An SCP2 domain-containing protein from bacteria presents a binder with a mixed chemical problem. The site is largely helical, and its nonpolar side chains lie among lysine, arginine and acidic residues, so a partner has to cover greasy surface while accommodating the charges beside it.

Target sequence: MRVAVFPSDEWLRIYRDRINGSHEYREAALQWEGGIAFVFEAEPNKGVPDDLWAWMDLWHGECRDAHMIEPDGGAAAPYVIRAPYTRWKDVLHGDLDPVKGMMQGKLKLQGDLPTIIRYVRAANELVHLTMTVPTEFLDEAYAR

Starting design, a 73-residue helical minibinder: QLSSEYYSADDAAAILAAMLSDGGGGARPLRRFRRRWRRARRRRQPSPRDRLQDDLLDELLDDAVEIVERQEQ

Predicted complex (target, then binder):
């Protein structure tokens, strides 16, 4: 089984497949409309010298597209969520709930927080699905 | 009483977000809303599918109260 580096195009391709195979996500997100841009803010000492951007086209219980994008390429997305790379790592480890993180300001949201809270079940499933992707973290590859 | 039967998950999410964004009146209104939500939830007896959504919102309500209480300190 081949691991994919988080974050990367390959990681997002696998993640998209996991999302699209989840009945739980489809039910929880059936009415969701709006793509999300994710910003993994730079941490040069962790092998992330510049901000990295990812796009996920989430629509009516499906992920129609998911890939890395150019910096600022998703700035006009309905939802933009920013945090340092290691904070995203905490999310993927289950150490930081992303909706709680947004309420605390640990994840910086541009977009409609009330709508995200309405879809907390979908958000929970998205986090669980990240744990199903065979993953090597960028900072761990860097440290080796 | 009627409000306890009409509190949907969508209503709760909107109320919670509004209370957080407006800084509205400190933690007491949130604690009052949390109590009303929990009472309404018990009376609705949600389906198994809806129970996960309700559990997650209940956790977010506790988180929100904690956040606002710490800001008041």
């Amino acid at each position: 089984m081949r691991v994919a580096v988080f974050p990367s195009d390959e990681w997002l391709r696998i993640y998209r497949d996991r999302i699209n195979g989840s009945h739980e996500y489809r039910e929880a997100a059936l009415q969701w409309e709006g793509g999300i841009a994710f910003v993994f803010e730079a941490e040069p000492n962790k092998g992330v010298p510049d901000d990295l951007w990812a796009w996920m086209d989430l629509w009516h219980g499906e992920c129609r597209d998911a890939h890395m994008i150019e910096p600022d390429g998703g700035a006009a997305a309905p939802y933009v969520i920013r945090a340092p790379y290691t904070r995203w790592k905490d999310v993927l480890h289950g150490d930081l709930d992303p909706v709680k993180g947004m309420m605390q300001g640990k994840l910086k949201l541009q977009g409609d927080l009330p709508t995200i809270i309405r879809y907390v079940r979908a958000a929970n499933e998205l986090v669980h699905l990240t744990m199903t992707v065979p993953t090597e973290f960028l900072d761990e590859a860097y440290a080796r | 009483q009627l409000s306890s039967e009409y509190y949907s998950a969508d209503d709760a999410a909107a109320i919670l977000a509004a209370m957080l964004s407006d800084g509205g009146g400190g933690a007491r209104p949130l604690r009052r809303f949390r109590r009303r939500w929990r009472r309404a939830r018990r009376r609705r007896q949600p389906s198994p599918r809806d129970r996960l959504q309700d559990d997650l919102l209940d956790e977010l309500l506790d988180d929100a109260v904690e956040i606002v209480e710490r800001q008041e300190q």

Every structure and binding outcome here came from computation, and nothing was measured. Each variant was built on the best design so far and compared with it, and mutations were carried forward only where stated. Mutated positions always belong to the binder.

## Variant 1: L16S and A17L

Together, L16S and A17L in helix 1 were predicted to destabilize the complex severely. L16 had packed against target I117 and A17 against target P114, but the variant could not be placed with confidence. Serine may have removed nonpolar cover, or leucine may have crowded the proline.

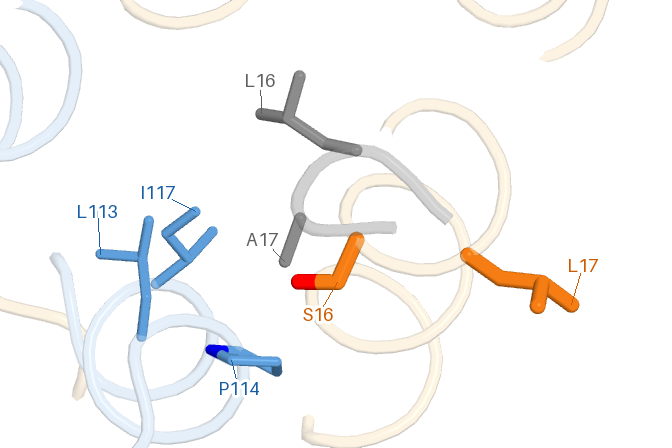
L16S and A17L on the earlier design's pose near target L113, P114 and I117, with old side chains in gray, new ones in orange and target residues in blue. Here and below, any dashes link polar atoms that lie close in one sampled model; only those that persist from model to model count as bonds in the text.

## Variant 2: D10E

D10E in helix 1 left predicted binding essentially unchanged. The longer acid still lay against target R118 but lost the salt bridge to it. Binder E66 gained one with target K100, possibly offsetting the loss.

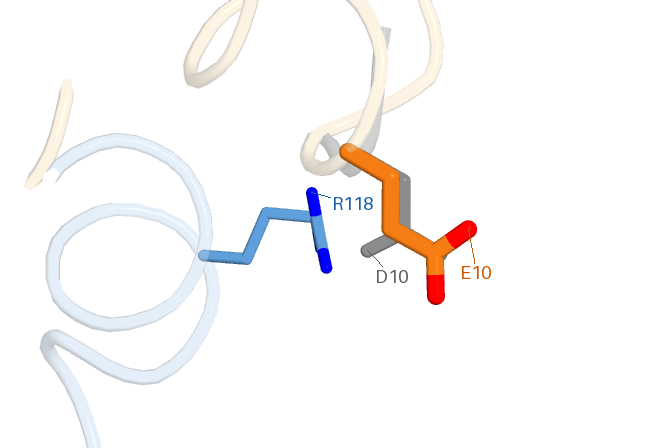
D10E beside target R118.

## Variant 3: I15A

With I15A in helix 1, predicted affinity increased greatly, and this became the best design so far. Neither side chain touched the target steadily, but the pose shifted. Binder D10 moved from target R118 to a salt bridge with R121, binder A17 reached R118, and binder A13 loosened from target I117 and R118. The smaller side chain may have let the helix settle differently.

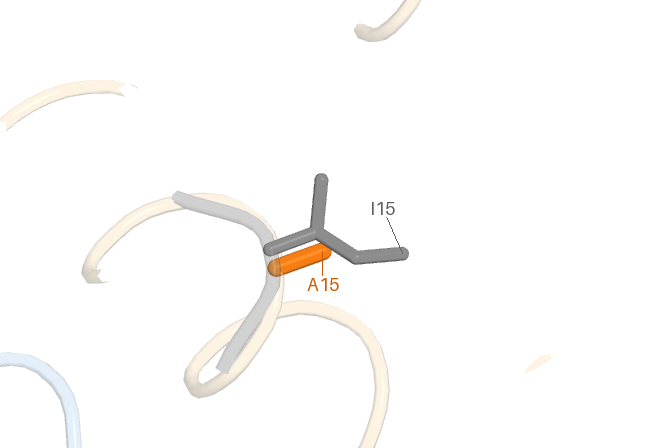
I15A, with the old binder laid onto the new pose.

## Variant 4: A13P, L16V, S21E and R49H

Predicted binding was much weaker with A13P, L16V and S21E in helix 1 and R49H in helix 3. P13 packed against target V120, though proline tends to disrupt helices, and V16 stayed on target I117. E21 paired with target R118 but approached the like charge of D112. The salt bridges from binder R49 to target E24 and from binder D10 to target R121 both disappeared, leaving several plausible causes.

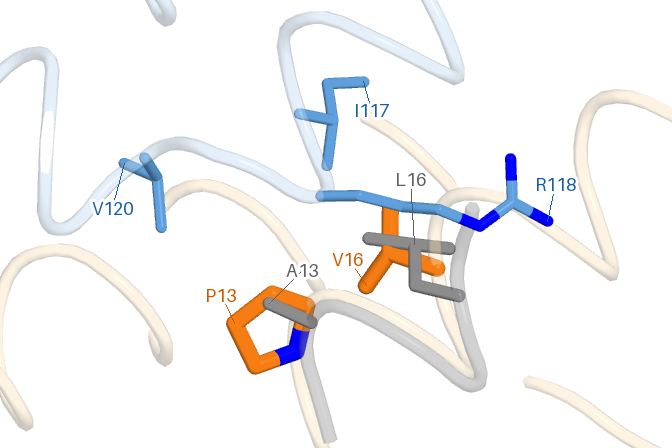
A13P and L16V near target I117, R118 and V120.

## Variant 5: S21A

S21A in helix 1 made no appreciable difference to predicted affinity. Alanine rested on target P114, which serine had only grazed. A methyl group suits a proline ring, but the added contact was apparently too small to matter.

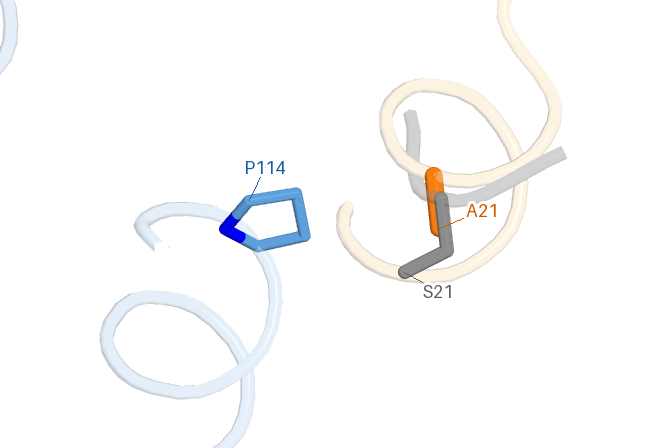
S21A beside target P114.

## Variant 6: L52R

After L52R in helix 3, predicted binding stayed level. Position 52 had lain against target R121 in the starting design, but in the shifted pose neither leucine nor arginine made lasting contact, which probably explains the tolerance.

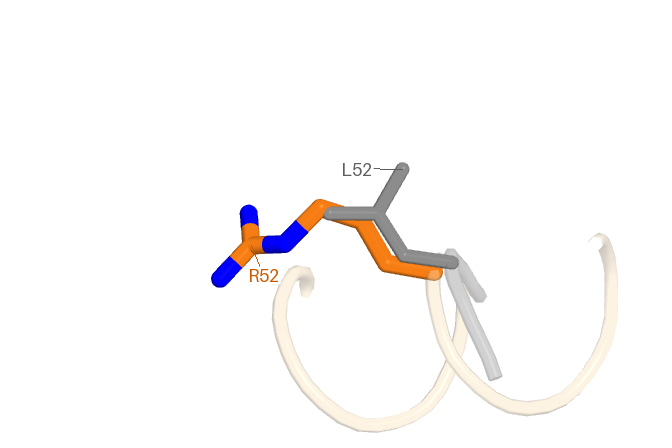
L52R, with no target residue close enough to be drawn.

## Variant 7: D10N and L60A

D10N in helix 1 and L60A in helix 3 brought a steep decrease in predicted affinity. No reliable pose emerged. Asparagine lacked the charge that had paired with target R121, while alanine was probably too short to replace leucine against target V99, K100 and M103. Either loss could have been responsible.

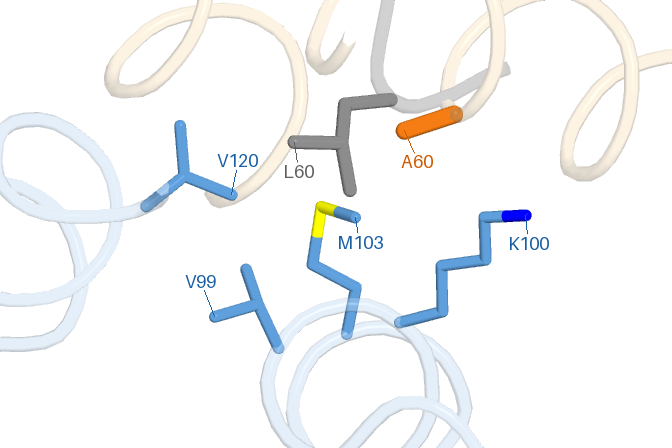
L60A near target V99, K100, M103 and V120.

## Variant 8: S21A and D63I

S21A, combined with D63I in helix 3, was predicted to stabilize the complex, and both were carried forward. A21 again met target P114. D63 had touched target M103 and hydrogen-bonded to Q104, whereas isoleucine packed against both and against K100. Binder L60 also reached target V120. Since S21A alone had been neutral, D63I probably supplied the gain, with nonpolar packing outweighing the lost hydrogen bond.

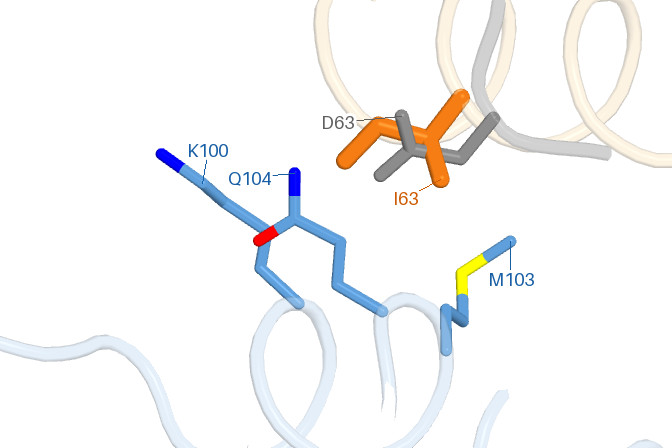
D63I near target K100, M103 and Q104.

## Variant 9: D10E, D50E, Q53L and L61I

Predicted binding was stronger with D10E plus the helix 3 mutations D50E, Q53L and L61I, and all were kept. E10 preserved the salt bridge to target R121. Q53 had touched R121 and hydrogen-bonded to target N124, while leucine packed against both and added V120, which binder L60 released. Positions 50 and 61 stayed off the interface. Better nonpolar cover from L53 was a plausible cause, but it was not tested alone.

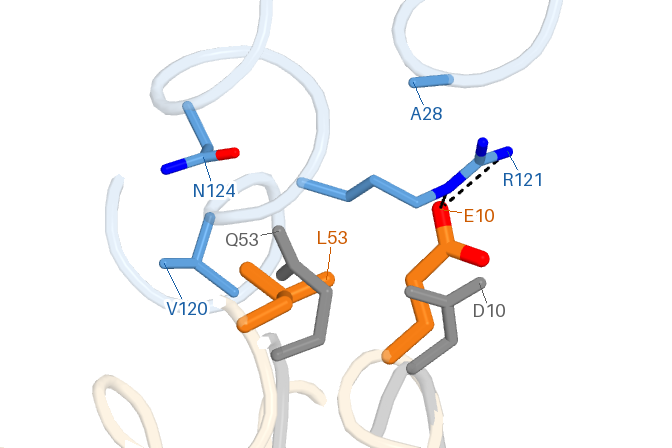
Q53L and D10E near target A28, V120, R121 and N124.

## Variant 10: R41M and L57V

R41M in helix 2 and L57V in helix 3 had little effect on predicted affinity. Position 41 was clear of the target, and valine, like leucine, only brushed target V120. Binder L60 regained its contact with V120, to no evident benefit.

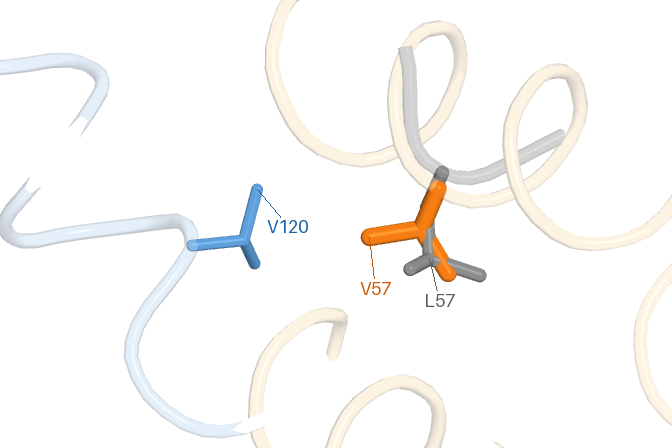
L57V beside target V120.

## Variant 11: G23P, G24E, V65I and Q71A

The loop mutations G23P and G24E, with V65I and Q71A in helix 3, were predicted neither to stabilize nor to destabilize the complex. None of these positions engaged the target before or after. Binder A13 picked up a contact with target R118, apparently of little consequence.

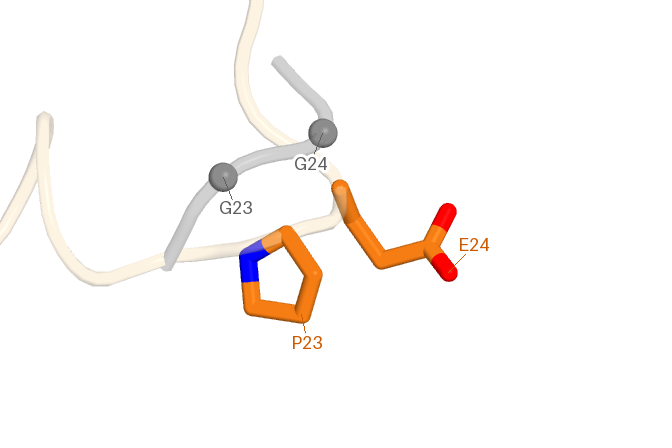
G23P and G24E, with no target residue close enough to be drawn.

## Variant 12: E10N, L53M, L60Y and I63V

Predicted affinity decreased with E10N, L53M, L60Y and I63V. N10 still touched target R121 but could not form the salt bridge. M53 and V63 kept their predecessors' partners. Y60 added packing against target D97 and V120 and a hydrogen bond to D97, while binder L56 moved from target V120 to N124. The lost charge or the bulky ring may have outweighed the new contacts.

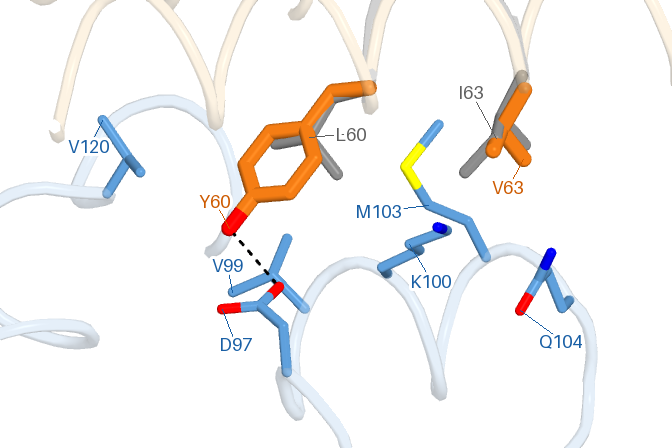
L60Y and I63V near target D97, V99, K100, M103, Q104 and V120.

## Variant 13: R41M

R41M on its own left predicted binding about where it was. This helix 2 position had no stable partner on the target with either side chain, so its charge seemed dispensable. Binder A13 again made contact with target R118.

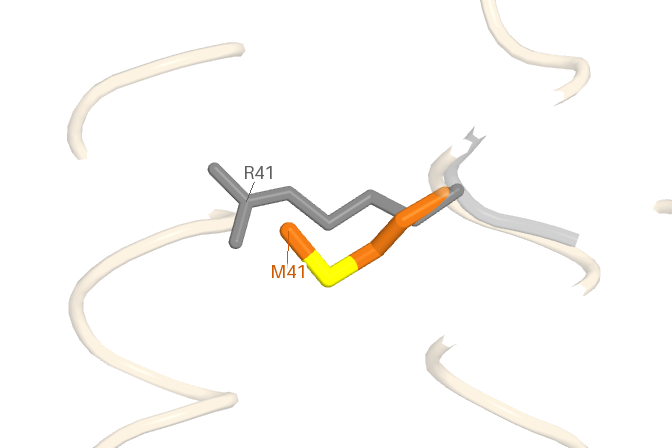
R41M, with no target residue close enough to be drawn.

## Variant 14: A14I, L57K, E59L and L60V

A14I in helix 1, with L57K, E59L and L60V in helix 3, was predicted to destabilize the complex greatly. The binder's placement became uncertain. E59L removed an acid that had paired with target K100, and L60V shortened the side chain covering target V99 and M103. A14I added bulk near target R118, and L57K put a charge near V120. Their separate effects could not be resolved.

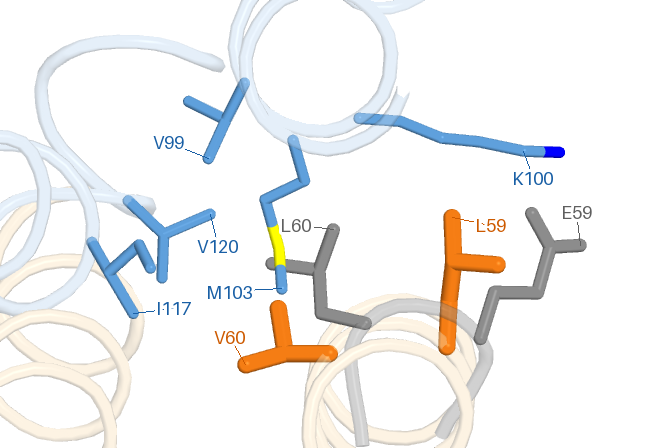
L60V and E59L on the earlier design's pose near target V99, K100, M103, I117 and V120.

## Variant 15: D22Q and D55A

Predicted affinity held steady after D22Q in helix 1 and D55A in helix 3. Neither the aspartates nor their replacements contacted the target consistently, suggesting that these particular negative charges contributed little.

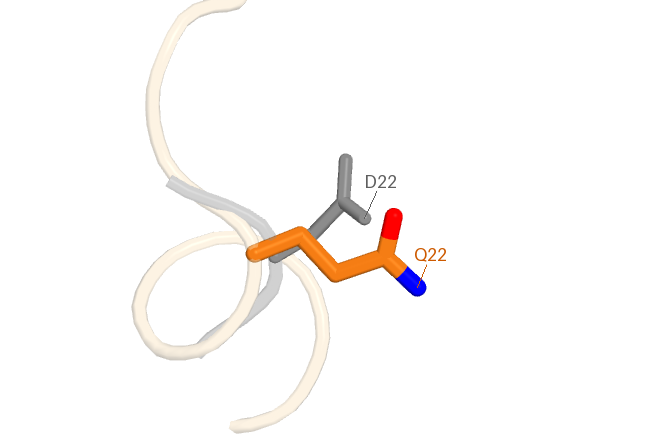
D22Q, with no target residue close enough to be drawn.

## Variant 16: S3P

S3P produced no real change in predicted binding. Both residues sat clear of the target in the N-terminal loop, where proline's rigid backbone was presumably easy to accommodate.

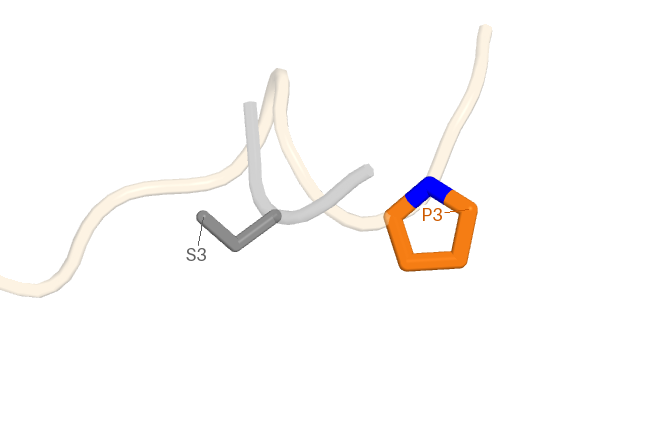
S3P, with the old binder laid onto the new pose.

## Variant 17: L56E and I63M

With L56E and I63M in helix 3, predicted binding was weaker. L56 had packed against target D97 and V120. Glutamate kept the V120 contact and hydrogen-bonded to target N124, but brought a negative charge close to D97. M63 retained isoleucine's partners, and binder L20 gained a contact with target P114. Repulsion from D97 was a likely cause, although I63M may have contributed.

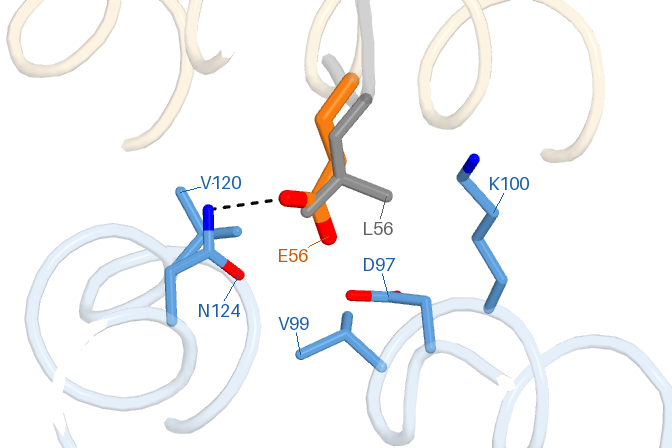
L56E near target D97, V99, K100, V120 and N124.

## Variant 18: E59R

E59R in helix 3 sharply decreased predicted affinity. Glutamate had lain against target K100 in a salt bridge, and arginine put a positive charge beside that lysine instead. As this was the only mutation, the switch from attraction to repulsion most likely explained the result.

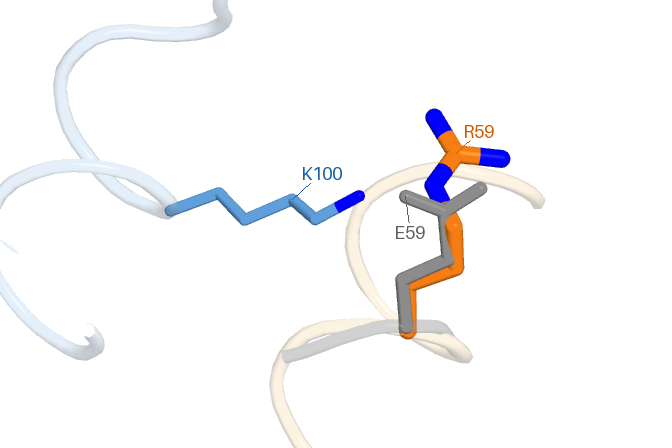
E59R beside target K100.

## The final design

The best design overall was variant 9, carrying D10E, I15A, S21A, D50E, Q53L, L61I and D63I. Its interface was modelled with confidence, and its predicted binding was much stronger than that of the starting design.

Final sequence: QLSSEYYSAEDAAAALAAMLADGGGGARPLRRFRRRWRRARRRRQPSPRERLLDDLLDELIDIAVEIVERQEQ

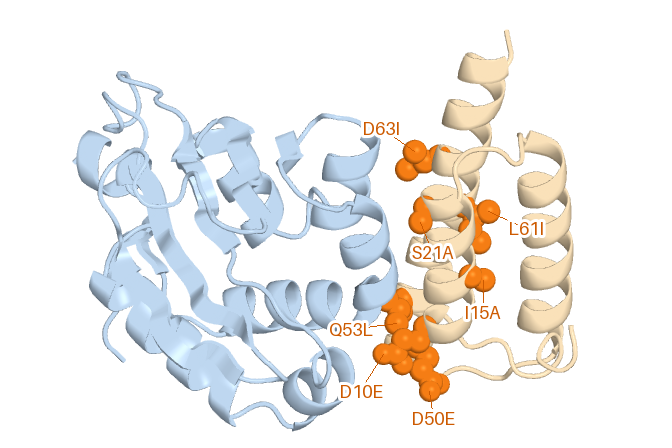
The final complex, with the target in pale blue, the binder in pale orange and side chains that differ from the start as orange spheres.

## What this target wants from a binder

The predictions favored a nonpolar face on helix 3, with L53 and L56 covering target V120, L60 against target V99 and M103, and I63 against target K100, M103 and Q104. Helix 1 added L16 against target I117 and the small A17 and A21 against target P114. Alanine was strongly favored over isoleucine at position 15, apparently through its effect on the pose.

Around this core, the preferred design paired opposite charges: binder E59 with target K100, binder E10 with target R121, and binder R49 with target E125.

The clearest thing to avoid was a positive charge at position 59. Predicted binding also suffered in variants that neutralized position 10, put an acid at 56, replaced L16 or L60, or placed proline within helix 1, although each of these came with other mutations. Most changes away from the interface made little predicted difference.